Q: The target is phosphate import ATP-binding protein PstB 1: MAKRLDLTDVNIYYGSFHAVADVSLAILPRSVTAFIGPSGCGKTTVLRTLNRMHEVIPGARVEGAVLLDDQDIYAPGIDPVGVRRAIGMVFQRPNPFPAMSIRNNVVAGLKLQGVRNRKVLDDTAESSLRGANLWDEVKDRLDKPGGGLSGGQQQRLCIARAIAVQPDVLLMDEPCSSLDPISTMAIEDLISELKQQYTIVIVTHNMQQAARVSDQTAFFNLEAVGKPGRLVEIASTEKIFSNPNQKATEDYISGRFG

The starting nanobody, numbered sequentially along its chain, is: QVQLVESGGGMVQPGGSLRLSCAASGFTLGYYWMSWVRRAPGKGPEWVSVISNLLGKTSYADSVEGRFTISRDNAKNTLYLQMNSLKPEDTALYYCARVYFGFRLSEIDYWGQGTQVTVSS

The two are predicted to dock like this:
């Protein structure tokens, strides 16, 4: 649990379009790493290559290496389903299975793996809902549909589902962008707690969120429309927001753009 | 009724080894997150190691990683902590704990009585 990711010379293409060029960085275990940058900079594209989610798009391909500890997740013979189990994803819009009960939402991944023991499933559902800070809110309605929850509760339900299969890494793609401020604070607090067990990567355009929750921040940018996105710099979040090494990072942080 | 009984503590010289055991009764150990927590003199509780339910994924505090190994034997319903290369700062009362989730002290629902480990130079 809480494994390291190492990217070496990563290039990402969608057909003939070179979306991201020459990304090398390390994502440390038991930490939160934020990817920030303007629209079109490639931060979401890089995030999706970390669990091979980009492969659902025809013509998508990756060059370079992405290691989960010592294992290249793009090596020949590696099962993408197994990669996505080890590297979970939380999406911008909450995506619970809306007709499925709260209990069954949480344990859906275990059931697909063939786990059938009701005691095991129920205990895992409680553990995962407690891990997502949702148990006390839903413990009396576990057999009710997940679609009946608020947006903030649905996002925590999706987090409970992601952790129920015991991944090593959690990827979060703007996990609070559709949430009210109270729900956003709850998710940020949860991220800070979960990093004790998981490696967390968050994509956000909310610089205050990156400053509040992350230990490291990677700034992505592009030189011009139609050119590939690139990693400009990565450092401790404190360094990035106080005294970054690159002018482009300083300009972005100072609010020269919105 | 849930019980956790630690054993295997004692006095050891620096660089020595000890193996702690935690006999669990009243529940199936493999269905729960299990943890070792220690309390050094004059300090609060410190997470040492955790093992997850079912898959048995493990994690360690930075201060013990590479030296300590958590494990379980589901057939004996027993949790273990193998402690190698012991240092004076490892001196503490070591507790076995059942946890709802992760390293979280707030998620511990049962504690053992603890077993003393003393590393003296």
């Amino acid at each position: 649990m809480a494994k390291r990711l190492d990217l070496t010379d990563v290039n990402i293409y969608y057909g003939s379009f070179h979306a991201v060029a020459d990304v090398s960085l390390a994502i440390l275990p038991r930490s939160v790493t934020a990817f920030i940058g303007p629209s079109g900079c490639g931060k979401t594209t890089v995030l999706r290559t970390l669990n091979r989610m980009h492969e659902v798009i025809p013509g998508a391909r990756v060059e370079g290496a992405v290691l989960l500890d010592d294992q290249d997740i793009y090596a020949p013979g590696i099962d993408p389903v197994g990669v996505r189990r080890a590297i979970g994803m939380v999406f911008q819009r909450p995506n619970p299975f809306p007709a499925m009960s709260i209990r069954n939402n949480v344990v859906a991944g275990l059931k697909l793996q063939g786990v059938r023991n009701r005691k095991v499933l129920d205990d895992t559902a409680e553990s995962s809902l407690r891990g997502a800070n949702l148990w006390d809110e839903v413990k009396d309605r576990l057999d009710k549909p997940g679609g009946g929850l608020s947006g903030g509760q649905q996002q925590r339900l999706c987090i409970a589902r992601a952790i129920a299969v015991q991944p090593d890494v959690l990827l979060m793609d703007e996990p609070c962008s559709s949430l009210d401020p109270i729900s956003t604070m709850a998710i940020e607090d949860l991220i800070s707690e979960l990093k004790q067990q998981y490696t967390i990567v968050i994509v956000t355009h909310n610089m205050q969120q990156a400053a509040r929750v992350s230990d490291q921040t990677a700034f992505f940018n592009l030189e011009a429309v139609g050119k590939p996105g690139r990693l400009v710099e990565i450092a401790s979040t404190e360094k990035i927001f106080s005294n970054p090494n690159q002018k482009a990072t300083e300009d972005y942080i100072s609010g020269r753009f919105g | 009724q849930v019980q956790l009984v630690e054993s295997g503590g004692g006095m050891v010289q620096p660089g020595g080894s000890l193996r702690l055991s935690c006999a669990a009764s009243g529940f199936t150990l493999g269905y729960y997150w299990m943890s070792w927590v220690r309390r050094a003199p004059g300090k609060g509780p410190e997470w040492v190691s955790v093992i997850s339910n079912l898959l048995g994924k493990t994690s360690y505090a930075d201060s013990v990683e590479g030296r300590f190994t958590i494990s379980r034997d589901n057939a004996k319903n027993t949790l273990y902590l193998q402690m190698n290369s012991l240092k004076p700062e490892d001196t503490a009362l070591y507790y076995c704990a059942r946890v709802y989730f992760g390293f979280r002290l707030s998620e511990i629902d049962y504690w053992g009585q603890g077993t003393q480990v003393t590393v003296s130079s």

A: The effect of every mutation is inferred from predicted structures, so contacts and outcomes alike are computed rather than measured.

Q: What does F to R at position 101 of the binder do?

A: The modelled interface deteriorates sharply. In CDR3, F101 rests against the target's G131, I163, L194 and Y198, a largely hydrophobic patch. With arginine, the binder cannot be placed reliably, probably because burying a charge there is costly.

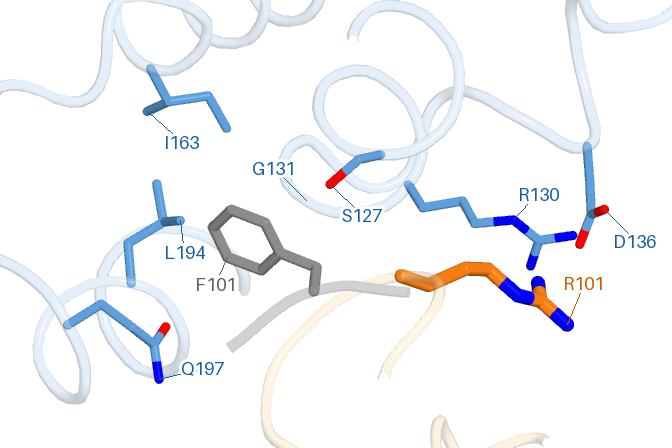
F to R at position 101 is overlaid on the parent's pose, with the old side chain gray, the new one orange and target residues, including G131, I163 and L194, blue. Here and below, any dashes link polar atoms that lie close in one sampled model; the discussion ignores those that don't recur across predictions.

Q: What about Y to Q at position 32 with L to A at position 55?

A: This variant comes out far behind in the prediction. In the parent, Y32 of CDR1 only grazes the target's K119 and D123, while L55 of CDR2 leans on target Q166. Alanine would offer Q166 less surface, but the variant has no trustworthy pose, and either mutation could be responsible.

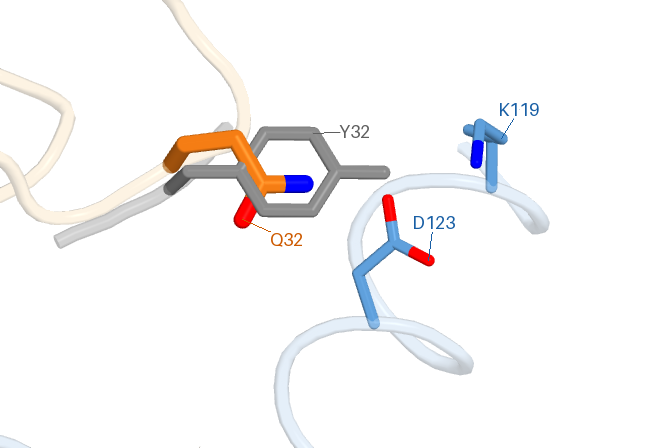
Y to Q at position 32 is overlaid on the parent's pose beside target K119 and D123.

Q: And L to G at position 55 with E to S at position 107?

A: Again the modelled interface deteriorates greatly. Glycine removes the side chain that meets target Q166, and serine cannot replace the salt bridge from CDR3's E107 to target R130. No dependable arrangement emerges, and the two effects cannot be separated.

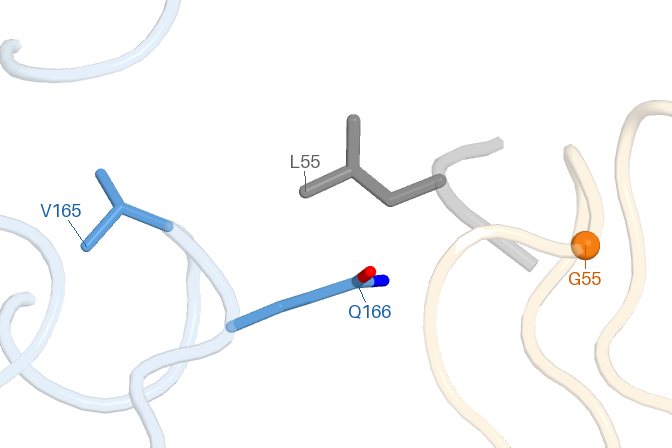
L to G at position 55 appears on the parent's pose near target V165 and Q166.

Q: How does G to N at position 102 fare?

A: It falls far behind in the prediction. G102 in CDR3 merely brushes target Q197, yet asparagine leaves the binder's placement uncertain. That light contact does not explain the result; the loop may need glycine's small size or backbone freedom.

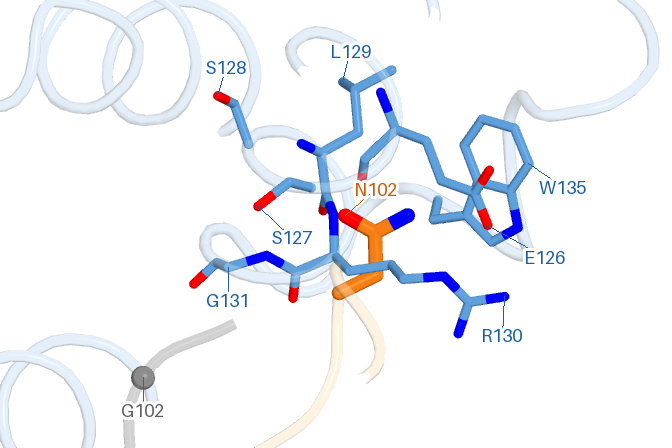
G to N at position 102 is superimposed on the parent's pose, with target residues including S127, R130 and W135.

Q: What happens with F to L at position 103?

A: The prediction shows a large deterioration. The ring of F103 in CDR3 lies against target Q196 and Q197. Leucine is also hydrophobic, but its branched shape may fit poorly where a flat ring sits, though the variant gives no reliable pose in which to check this.

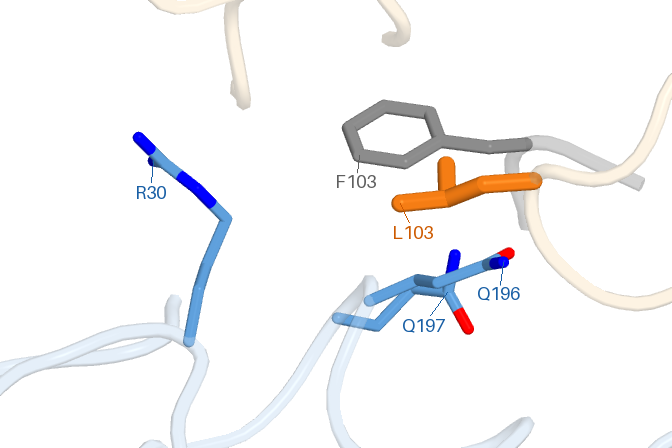
F to L at position 103 is set on the parent's pose with target R30, Q196 and Q197.

Q: And Y to V at position 100?

A: The variant comes out far behind the parent sequence, which is still the starting design. Y100 in CDR3 lies along target E126 and R130, and its backbone hydrogen-bonds to target S127. With valine the predicted placement is unsure, perhaps because a short, branched side chain cannot cover the same stretch of helix.

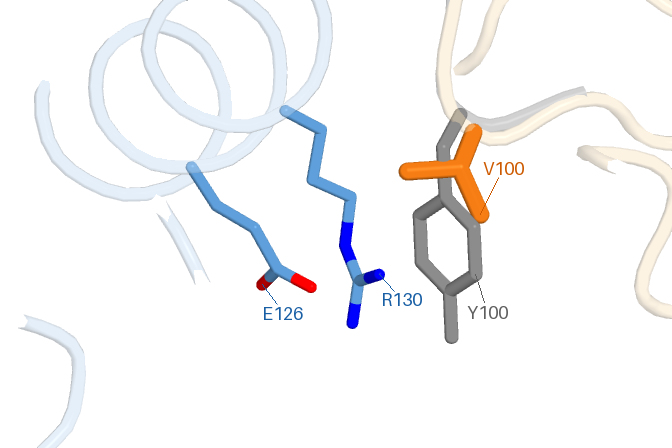
Y to V at position 100 is shown with target E126 and R130.

Q: What does D to A at position 109 do?

A: The modelled interface improves, and this variant becomes the parent sequence. Neither aspartate nor alanine at this CDR3 position keeps a consistent contact with the target, so the contacts offer no explanation. An indirect effect on loop shape or charge is possible.

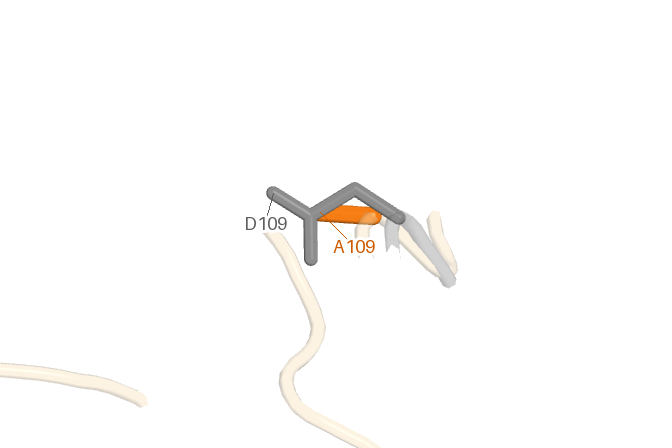
D to A at position 109 is shown with no target residue near enough to draw.

Q: What about N to M at position 53 with F to G at position 103?

A: The pair comes out ahead in the prediction, and both mutations join A109 in the parent sequence. In CDR2, N53 hydrogen-bonds to target T124 and Q166. Methionine trades those side-chain bonds for packing against D123 and T124 on a target helix, while keeping the backbone bond to Q166.

Glycine at 103 only skims target Q196 and Q197, but binder S59 gains a hydrogen bond to the backbone of Q196. Meanwhile, binder Y31 loses contact with target N117 and V120, and binder Y32 loses its bond to target D123. Removing the ring may let the binder settle differently, in a way leucine does not, but neither mutation can be credited alone.

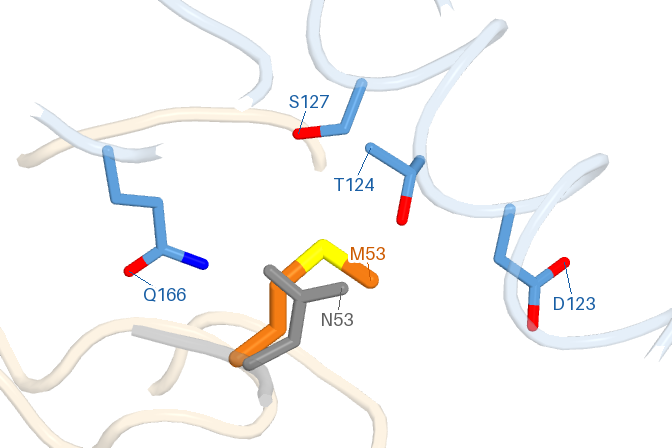
N to M at position 53 is shown among target D123, T124, S127 and Q166.

Q: How does M to H at position 53 with G to F at position 103 compare?

A: The modelled interface deteriorates greatly, so M53 and G103 stay. Histidine lies against target T124 and Q166 and hydrogen-bonds to the latter, but lacks methionine's contact with D123. Phenylalanine again covers target Q196 and Q197, and binder Y31 and Y32 regain target V120 and D123, respectively.

However, binder S59 loses its bond to target Q196, binder E65 its salt bridge to target R30, and binder E107 its packing against target R130. These may matter more than the recovered CDR1 contacts, though each mutation's share is unknown.

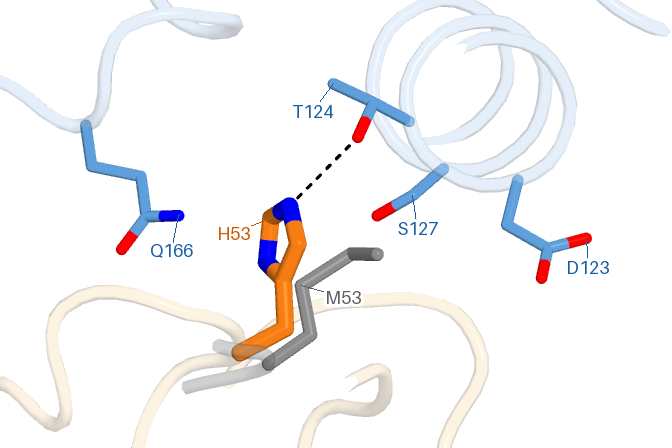
M to H at position 53 is shown beside target D123, T124, S127 and Q166.

Q: And Y to L at position 32 with K to Q at position 57?

A: This pair lands far behind in the prediction. In the parent, binder Y32 hydrogen-bonds to target K119. K57 in CDR2 touches the target's M1, bonds to its Q166 backbone and forms a salt bridge with its D168. Losing either the tyrosine hydroxyl or the lysine charge could explain why no convincing pose remains.

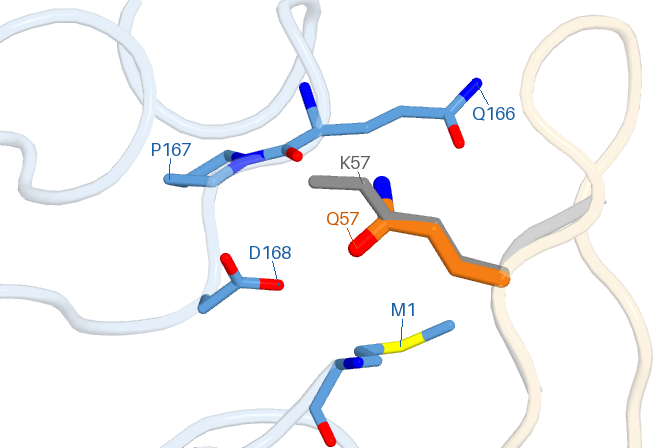
K to Q at position 57 is overlaid on the parent's pose near target M1, Q166, P167 and D168.

Q: What does F to P at position 101 do?

A: The modelled interface deteriorates, and phenylalanine is kept. Proline still meets target G131 and I163 but no longer reaches S127, L194 or Y198. Neighbouring binder Y100 also loses target E126 and its backbone bond to S127. New packing by binder Y31, W33 and W47, against target K119, Q166 and R30 respectively, does not compensate. Together with the arginine result, this suggests the patch needs a large, nonpolar side chain.

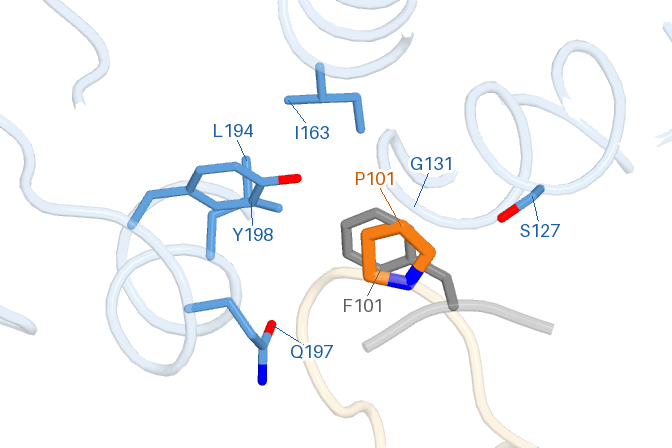
F to P at position 101 is shown with target residues including G131, I163, L194 and Y198.

Q: What about R to Y at position 104?

A: The prediction puts it far behind. R104 in CDR3 hydrogen-bonds to target N133 and to the backbone of target R130 and G131, and pairs with the negative charge of target E193. Tyrosine lacks arginine's charge and multiple hydrogen-bond donors, which probably explains why the binder finds no clear placement.

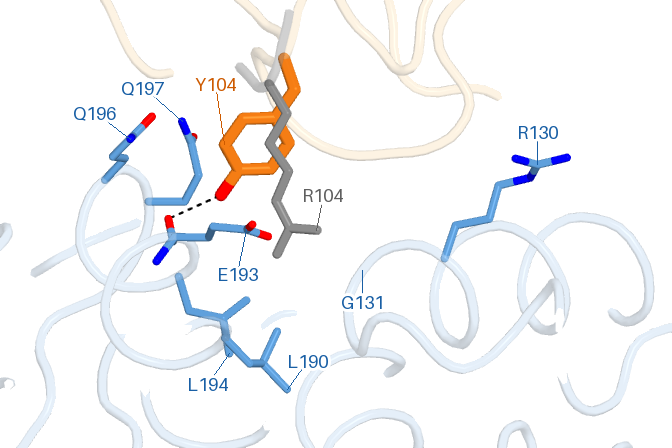
R to Y at position 104 is shown with target residues including R130, G131 and E193.

Q: How does E to L at position 107 fare?

A: The modelled interface improves, and L107 enters the parent sequence. Glutamate both rests against target R130 and forms a salt bridge with it. Leucine keeps only the packing, and binder R104 also loses its bond to the R130 backbone. Nonpolar contact with the arginine's long side chain may count for more than charge here. Serine would offer little of that, although its variant also changes position 55.

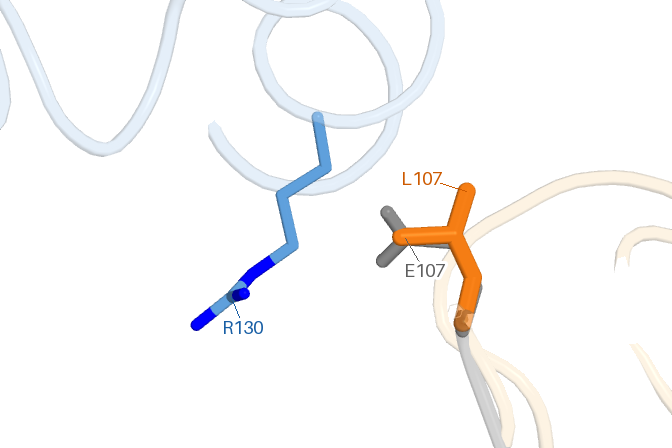
E to L at position 107 is shown next to target R130.

Q: And L to Q at position 55?

A: The prediction is essentially unchanged, so the parent keeps leucine. Glutamine preserves the contact with target Q166 and adds a hydrogen bond to the backbone of target V165. That bond may only repay the cost of taking a polar group out of water.

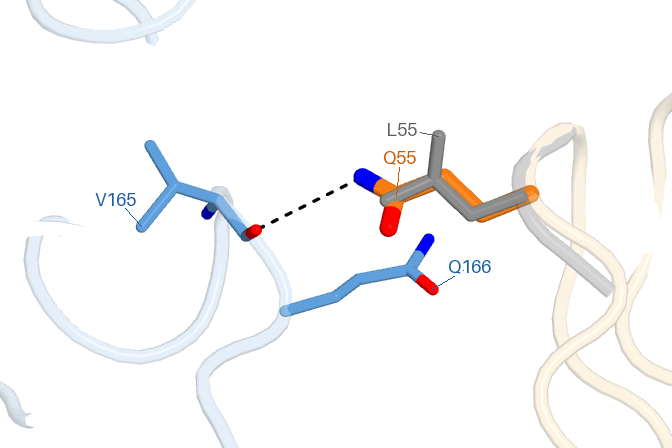
L to Q at position 55 is shown with target V165 and Q166.

Q: Which design is best overall?

A: It carries N to M at position 53, F to G at position 103, E to L at position 107 and D to A at position 109. It comes out far ahead of the start, with a confidently predicted interface: QVQLVESGGGMVQPGGSLRLSCAASGFTLGYYWMSWVRRAPGKGPEWVSVISMLLGKTSYADSVEGRFTISRDNAKNTLYLQMNSLKPEDTALYYCARVYFGGRLSLIAYWGQGTQVTVSS

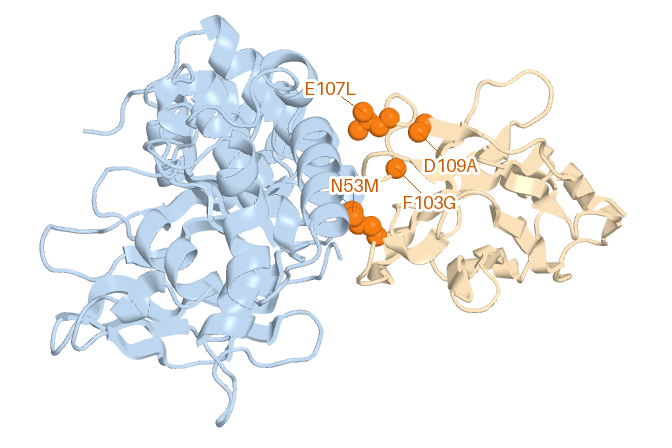
The whole final complex shows the target in pale blue and the binder in pale orange, with side chains that differ from the start as orange spheres.

Q: What does this target want from a binder?

A: In CDR3, the predictions favor aromatic Y100 along the target helix, a large hydrophobe such as F101 against target I163, L194 and Y198, glycine at 102, and positively charged R104 facing target E193. They prefer leucine to glutamate at 107, beside target R130, and alanine to aspartate at 109.

They also favor M53 and G103 as a pair, with methionine against target D123 and T124 and the glycine backbone bonding to target Q196 and Q197 in the final model. Position 55 accepts leucine or glutamine, both long enough to reach target Q166. Salt bridges from binder K57 to target D168, and from framework D62 and E65 to target R30, appear to add support, though no variant isolates them.

The predictions argue against arginine or proline at 101, valine at 100, asparagine at 102, leucine at 103 and tyrosine at 104. Shrinking position 55 or replacing Y32 also looks risky, but that evidence comes only from paired mutations.